The target is a DUF3052 domain-containing protein from Bacillales.

Target sequence: MDELLKKLRYKQGPAILLNAPEGYQSLIEEADNENDKMEFLLMFANNSEEVKTWFPKALSVLKEDGIFWIAFPKKSSKVKTDINRDTLFKLVQELSDFRAVSNVSLDEKWSALRFRHQDLVKSKK

Starting nanobody, numbered sequentially along the chain: QVQLVESGGGLVQAGGSLRLSCAASGRTLSKVAMGWFRQAPGKERDIVAAIYPKNDATYYADSVKGRFTISRDNAKNTVYLQMNSLKPEDTAVYYCNALFYLPRLYGPPVSWGQGTQVTVSS

The predicted pose of the binder on its target:
Amino acid sequence: MDELLKKLRYKQGPAILLNAPEGYQSLIEEADNENDKMEFLLMFANNSEEVKTWFPKALSVLKEDGIFWIAFPKKSSKVKTDINRDTLFKLVQELSDFRAVSNVSLDEKWSALRFRHQDLVKSKK
Amino acid sequence: QVQLVESGGGLVQAGGSLRLSCAASGRTLSKVAMGWFRQAPGKERDIVAAIYPKNDATYYADSVKGRFTISRDNAKNTVYLQMNSLKPEDTAVYYCNALFYLPRLYGPPVSWGQGTQVTVSS
Repeated sequence: MDELLKKLRYKQGPAILLNAPEGYQSLIEEADNENDKMEFLLMFANNSEEVKTWFPKALSVLKEDGIFWIAFPKKSSKVKTDINRDTLFKLVQELSDFRAVSNVSLDEKWSALRFRHQDLVKSKK
Repeated sequence: QVQLVESGGGLVQAGGSLRLSCAASGRTLSKVAMGWFRQAPGKERDIVAAIYPKNDATYYADSVKGRFTISRDNAKNTVYLQMNSLKPEDTAVYYCNALFYLPRLYGPPVSWGQGTQVTVSS
């Protein structure tokens, strides 16, 4: 569990899980106050419709360059879905200026892509 | 600094229509994803509709899909929410804001405005 948090780059600060599967167990203590901007956000989506449904909420609460993951079903999960790593990346790129910057395995059912705004990636000085 | 002014709310009978406006002053918001949010008494502020800068993509909450339409007029730096077939449960204060904000690109963060009250009577 602590190894997963390290893979997800979570250290501390306001965090939220969006659209998590029923019974999903996480060591992350979620923030109570929706007025806070999130340092860490993990959004689950089973398909492209769920991406479109939850992406606006994720954007509205994410802190500038907050850690942003979108979890999607692995092929091995046998979930019927119209998304995978490549099509998820393309969909997010079509909706926004966010770009995928890494991927990880969460568990046997879920993979996740981390997204950052393209201008924050290019703003190194 | 961007300032947002919501307008167009009011009292309307169920089944009626209203058009909300969100006028921005200062910098243009044509490259910013914008949203309409609402807050009913005793409830959290929740997103109702969004319009993205790319491909004119839109999002609607299930409770308003098919009844509400978000649009923008970049020449007027204004975002609209056309609300048709209004129901009493749409009663709330409506706010506009950016979905995601980058101070380096867009200037100081936009604060929530006063909103505009929409009241739908039966």

All structures and all changes in binding described here come from prediction, not from measurement.

The first mutant combines Leu99Tyr and Pro103Val in CDR3 and is computed to be strongly unfavorable relative to the starting design, which remains the parent. In the parent, the binder's Leu99 rests against target Pro56 and Leu59 and forms a backbone-to-backbone hydrogen bond with target Ser60, while Pro103 lies against target Glu64. The mutant cannot be placed reliably on the target. Tyrosine may be too bulky for the leucine's site, or valine may loosen a loop that proline holds in shape, but the two effects cannot be separated.

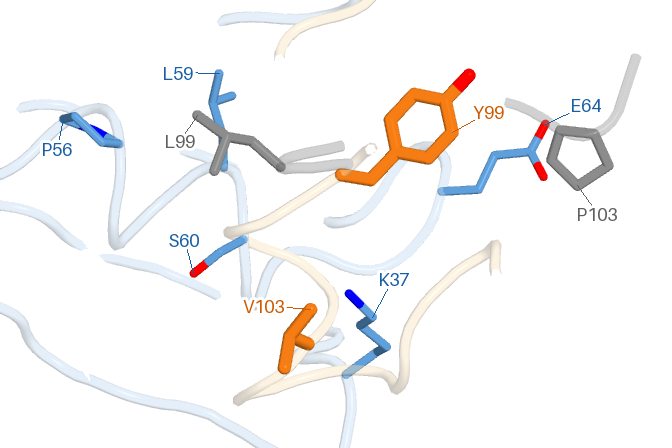
Leu99Tyr and Pro103Val laid onto the parent's pose near target Pro56, Leu59, Ser60 and Glu64, with old side chains in gray, new ones in orange and target residues in blue. Throughout, dashed lines are the polar contacts of just the one model drawn; the discussion ignores those that don't recur across predictions.

Ala50Met, in CDR2, is computed to be unfavorable and is not kept. The binder's alanine only grazes target Pro56, and a longer nonpolar side chain could in principle fill out that contact. With methionine, however, no dependable binding pose emerges, which suggests that there is little spare room here.

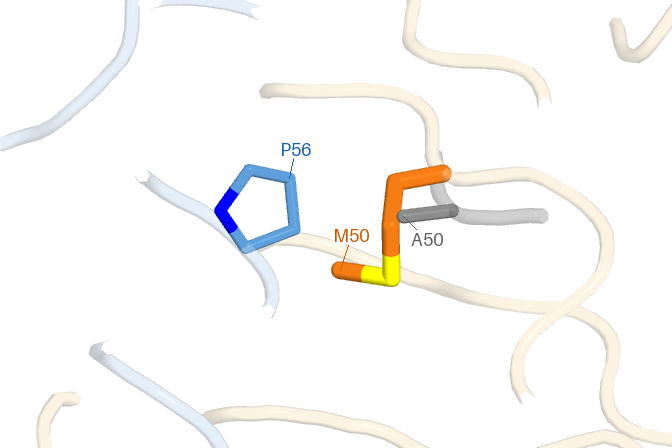
Ala50Met beside target Pro56.

For Tyr52His, also in CDR2, the computed effect is essentially neutral, and the parent is retained. Tyrosine covers a nonpolar patch formed by target Phe55, Pro56 and Leu95. The smaller, more polar histidine keeps Leu95 and touches target Ser96 instead of the other two, while the binder's framework Asp46 gains a salt bridge to target Lys57. These gains and losses may roughly cancel.

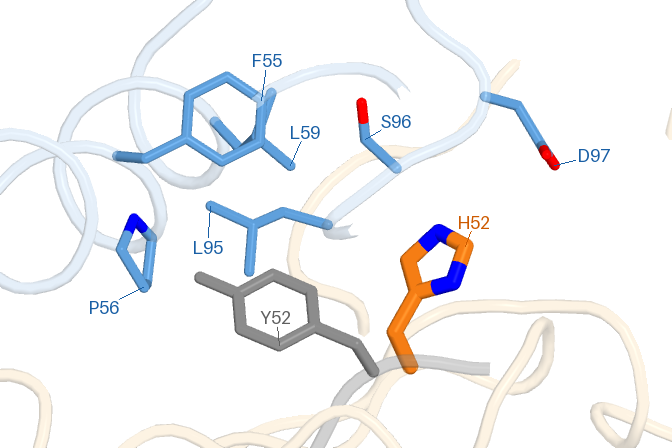
Tyr52His among target Phe55, Pro56, Leu95 and Ser96.

Pairing Leu99Tyr with Leu102Ile gives a mutant that is computed to be highly unfavorable, and it is discarded. The parent's Leu102 touches target Glu64, His117 and Leu120, and isoleucine moves the side-chain branch closer to the loop's backbone. No reliable pose is obtained from which to judge either residue. Tyr99 is common to this mutant and the first, so suspicion falls on it, although it has not been tested alone.

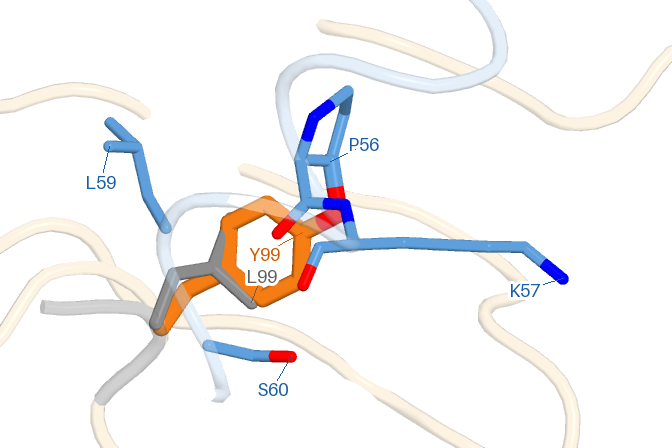
Leu99Tyr near target Pro56, Lys57, Leu59 and Ser60.

The single CDR3 change Leu105Pro is computed to be very unfavorable, leaving the parent in place. Leucine here leans on target Asp119, whereas the proline mutant has no well-defined position on the target. Proline shortens the side chain, removes the backbone NH and restricts the backbone's angles, so the cost may lie in the shape of the loop as much as in the contact.

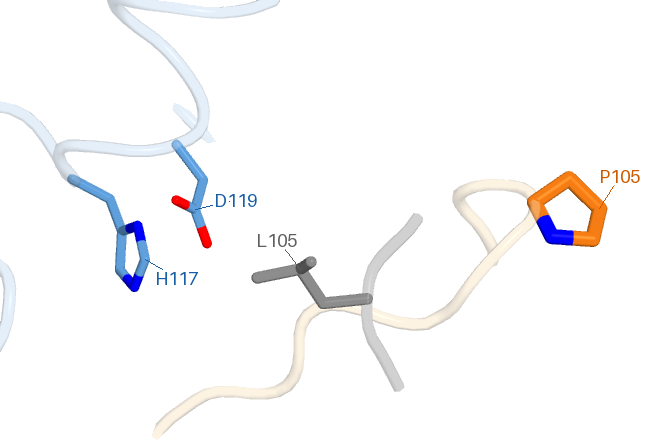
Leu105Pro laid onto the parent's pose, next to target His117 and Asp119.

Arg104Leu together with Leu105Lys is computed to be unfavorable, and neither is carried forward. The first change removes the binder's salt bridge to target Glu64, and the second puts a positive charge in place of the leucine that touches target Asp119. Although lysine could in principle pair with that aspartate, the complex is too uncertain to show any such contact. Shifting the charge one step along the loop is evidently not an even trade in this pairing.

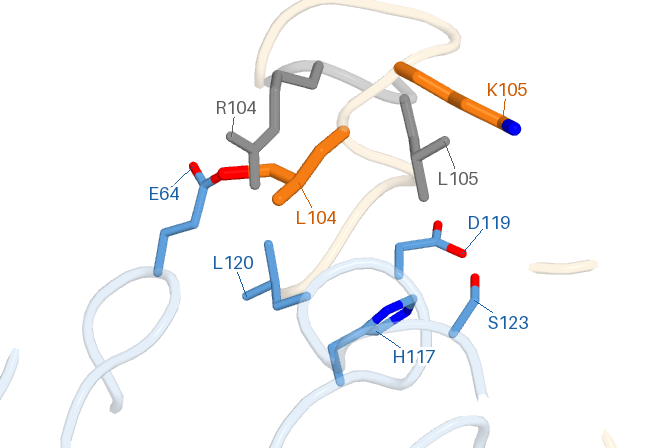
Arg104Leu and Leu105Lys near target Glu64, His117, Asp119 and Leu120.

Pro103Glu makes no appreciable computed difference, so the parent keeps its proline. Where proline simply lies against target Glu64, the new residue hydrogen-bonds to it through the backbone, and the binder's Arg104 gains a backbone hydrogen bond to it as well. The change also brings two negative charges close together, and their repulsion plausibly offsets the new bonds.

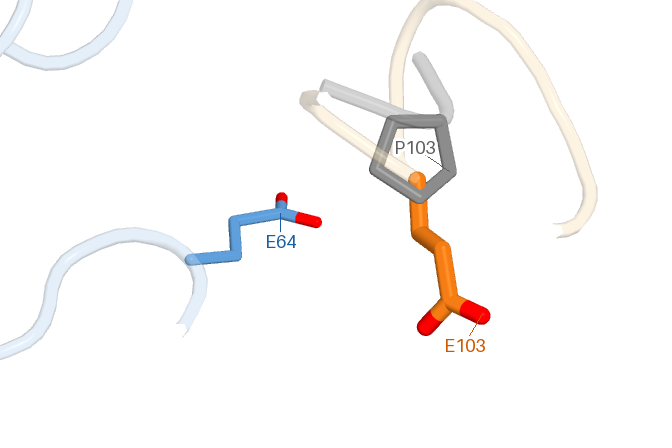
Pro103Glu beside target Glu64.

The CDR2 change Tyr59Gln is computed to be strongly favorable, and this mutant becomes the parent. Tyrosine touches target Thr53 and Pro56; glutamine keeps both and reaches target Lys52 too. The binder's Ala50 also settles against target Pro56. A slimmer, flexible polar side chain may fit this partly polar helical surface better than a rigid ring, allowing CDR2 to sit closer.

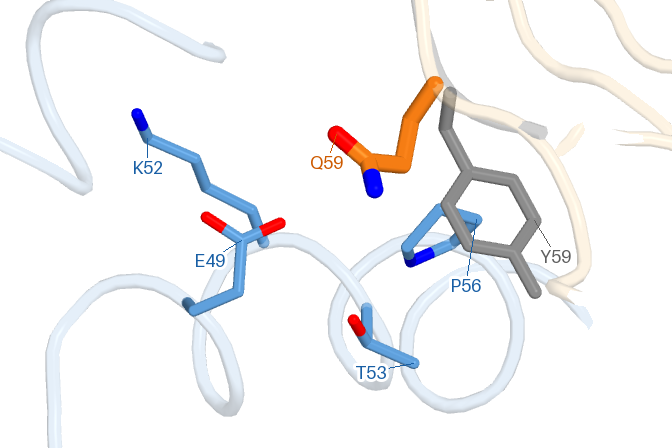
Tyr59Gln with target Glu49, Lys52, Thr53 and Pro56.

On this new background, Leu102Pro with Leu105Ile is computed to be favorable, and both changes pass into the parent. Pro102 retains the contact with target Glu64 but gives up target His117 and Leu120. Ile105 takes over His117 while still touching target Asp119, and the binder's Arg104 gains a backbone hydrogen bond to Glu64. Proline may stiffen the loop in a suitable shape while isoleucine covers part of the vacated surface, though neither can be credited individually.

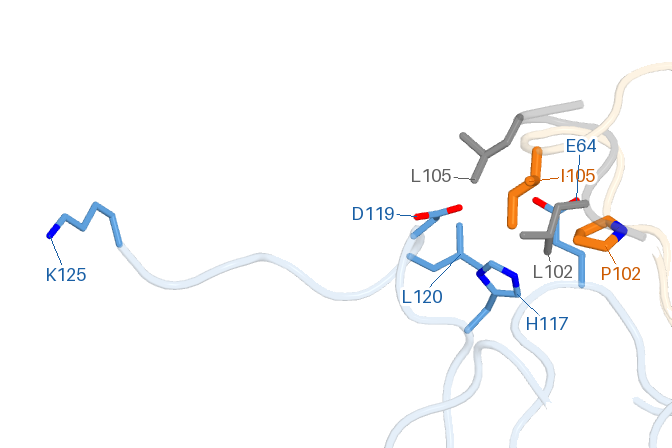
Leu102Pro and Leu105Ile near target Glu64, His117, Asp119 and Leu120.

Enlarging a CDR3 aromatic residue through Phe100Trp is computed to be strongly unfavorable, and the change is dropped. Phenylalanine sits among target Leu59, Leu62, Glu64, Phe98 and His117, and tryptophan touches the same residues. The losses occur elsewhere: the binder's Arg104 no longer packs against target Glu64, its Ile105 leaves target His117, and its framework Glu44 parts from target Glu34. The larger ring probably fits only by displacing the surrounding binder.

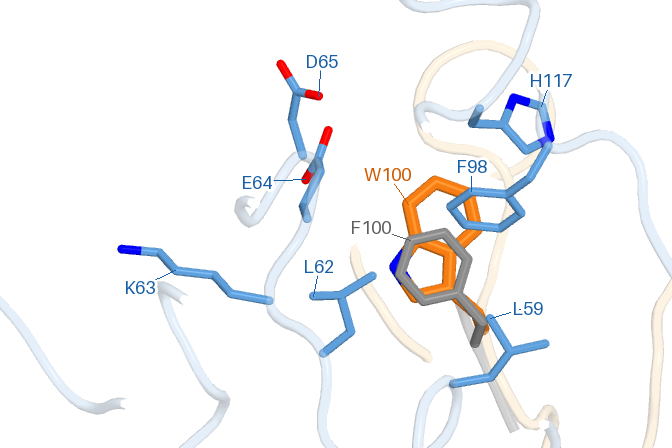
Phe100Trp surrounded by target Leu59, Leu62, Glu64, Phe98 and His117.

A mutant carrying Phe100Tyr and the reversion Pro102Leu is computed to be unfavorable, so the parent stands. Tyr100 adds a hydrogen bond to the backbone of target Asp65 but loses target Leu59, and Leu102 recovers target His117 and Leu120. Meanwhile the binder's Arg104 loses its packing and backbone hydrogen bond with target Glu64, and Ile105 loses His117. The new contacts seem not to repay the disturbance further along the loop, whichever change causes it.

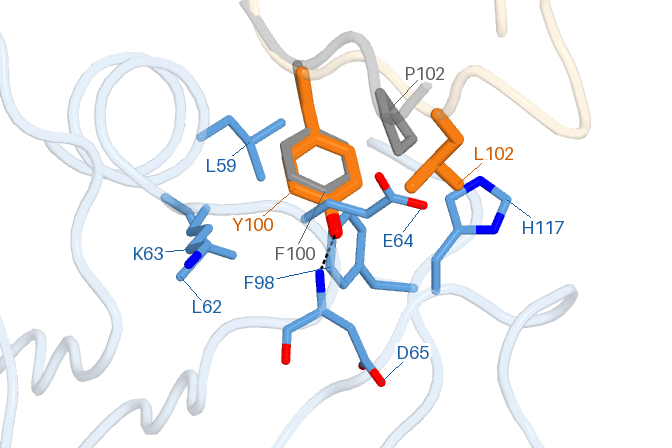
Phe100Tyr and Pro102Leu near target Leu59, Leu62, Glu64, Asp65, Phe98 and His117.

When Leu99Trp accompanies Phe100Tyr, the result is computed to be severely unfavorable and is set aside. The parent's two residues span the target surface from Pro56 and Leu59 to Phe98 and His117, and with both enlarged, no credible pose is found. Every mutant with an aromatic residue at binder position 99 has behaved this way, which is consistent with crowding near the backbone hydrogen bond to target Ser60, although each carries a second change.

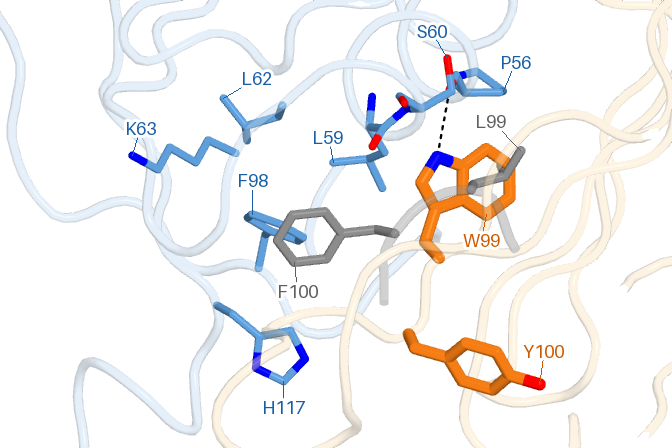
Leu99Trp and Phe100Tyr near target Pro56, Leu59, Ser60, Leu62, Phe98 and His117.

Tyr52Phe combined with the reversion Ile105Leu is computed to be unfavorable and does not replace the parent. Phe52 keeps target Phe55 and Leu95 and adds target Pro56, but Leu105 makes no lasting contact where isoleucine touches target His117 and Asp119. The binder's Pro103 picks up target His117 and Leu120, and its Lys54 picks up target Glu94. However, binder Phe100 loses target Leu62, Pro102 leaves target Glu64, and Arg104 loses its backbone hydrogen bond to that glutamate. The losses cluster in CDR3, which points toward position 105 without proving it responsible.

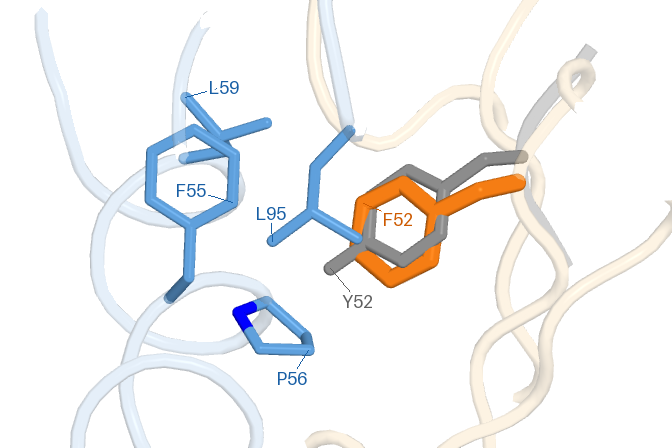
Tyr52Phe against target Phe55, Pro56, Leu59 and Leu95.

The CDR3 pair Arg104Ser and Pro108Glu is computed to be favorable, and the mutant is adopted as the parent. Serine gives up arginine's salt bridge to target Glu64 and its packing against Glu64 and target Leu120, yet it keeps the backbone hydrogen bond to Glu64 and adds another hydrogen bond to it. A short hydroxyl side chain may engage the glutamate with less loss of freedom than a long arginine. Neither proline nor glutamate at binder position 108 contacts the target consistently, so any contribution from that change is not explained by the contacts.

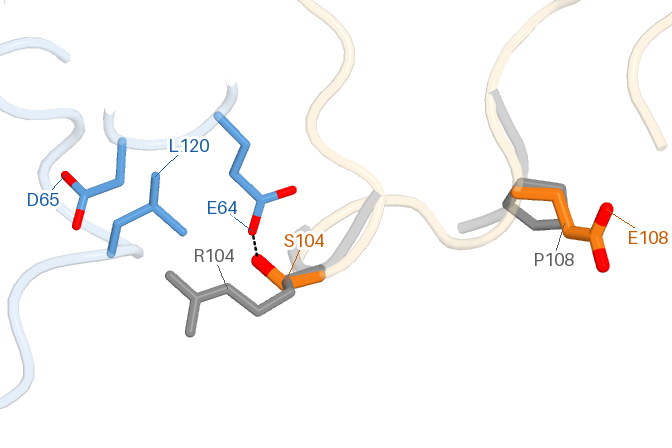
Arg104Ser and Pro108Glu, with target Glu64, Asp65 and Leu120.

Ala50Leu is computed to be strongly unfavorable, and the parent keeps its alanine. Leucine, like alanine, touches only target Pro56. The binder's Lys54 gains contact with target Glu94 and its Gln59 hydrogen-bonds to the backbone of target Lys52, but Gln59 loses target Thr53. In the framework, Phe37 leaves target Ser60 and Asp46 loses the salt bridge it makes to target Lys57 in this parent. As with methionine, the likely problem is bulk, which here appears to wedge the framework away from the target helix.

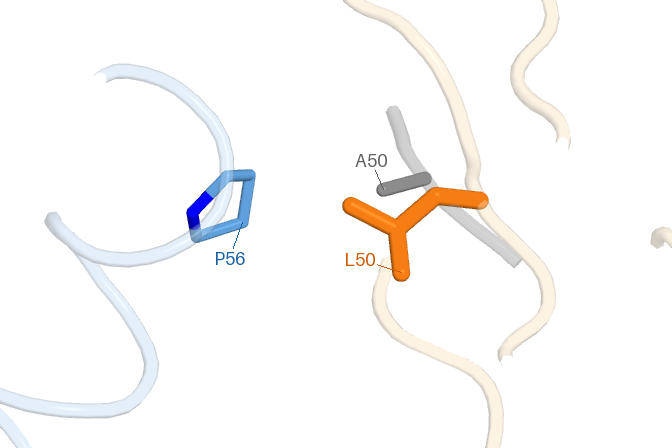
Ala50Leu beside target Pro56.

The best design overall therefore carries Tyr59Gln, Leu102Pro, Arg104Ser, Leu105Ile and Pro108Glu. It is computed to be far more favorable than the starting nanobody, and its interface is predicted with confidence.

Final sequence: QVQLVESGGGLVQAGGSLRLSCAASGRTLSKVAMGWFRQAPGKERDIVAAIYPKNDATQYADSVKGRFTISRDNAKNTVYLQMNSLKPEDTAVYYCNALFYPPSIYGEPVSWGQGTQVTVSS

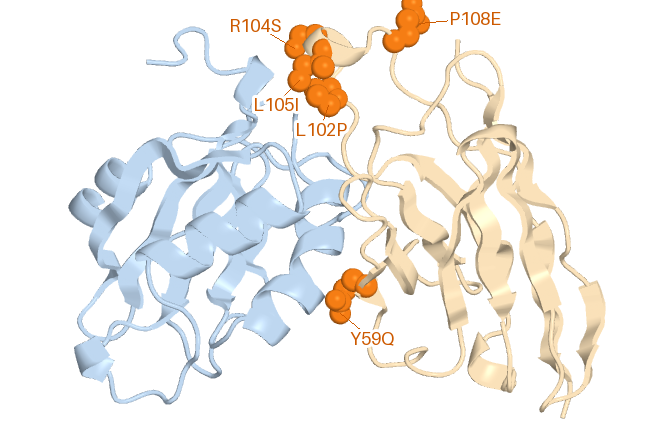
The whole final complex, with the target in pale blue, the binder in pale orange and the side chains that differ from the start as orange spheres.

Around target Pro56, the predictions favor a close fit without added bulk: alanine at binder position 50, leucine at 99 and glutamine at 59, the clearest single gain. At binder position 52, tyrosine covers target Phe55 and Leu95, and histidine is tolerated. Binder Phe37 and Ile47 add framework packing, while binder Asp46, Lys54 and Lys65 form salt bridges with target Lys57, Asp97 and Glu49, respectively, although none of these five positions is varied.

In CDR3, the predictions favor phenylalanine at position 100 for the site lined by target Leu62, Phe98 and His117. They also favor a loop that packs against target Glu64 through Pro102 and Pro103 and hydrogen-bonds to it through Ser104, with no salt bridge required, followed by Ile105 against target His117, Asp119 and Leu120. The support for positions 102, 104 and 105 comes from paired changes. The binder changes to avoid are larger side chains at 50, tryptophan at 100, proline at 105 and, with less certainty, aromatic rings at 99 and tyrosine at 100.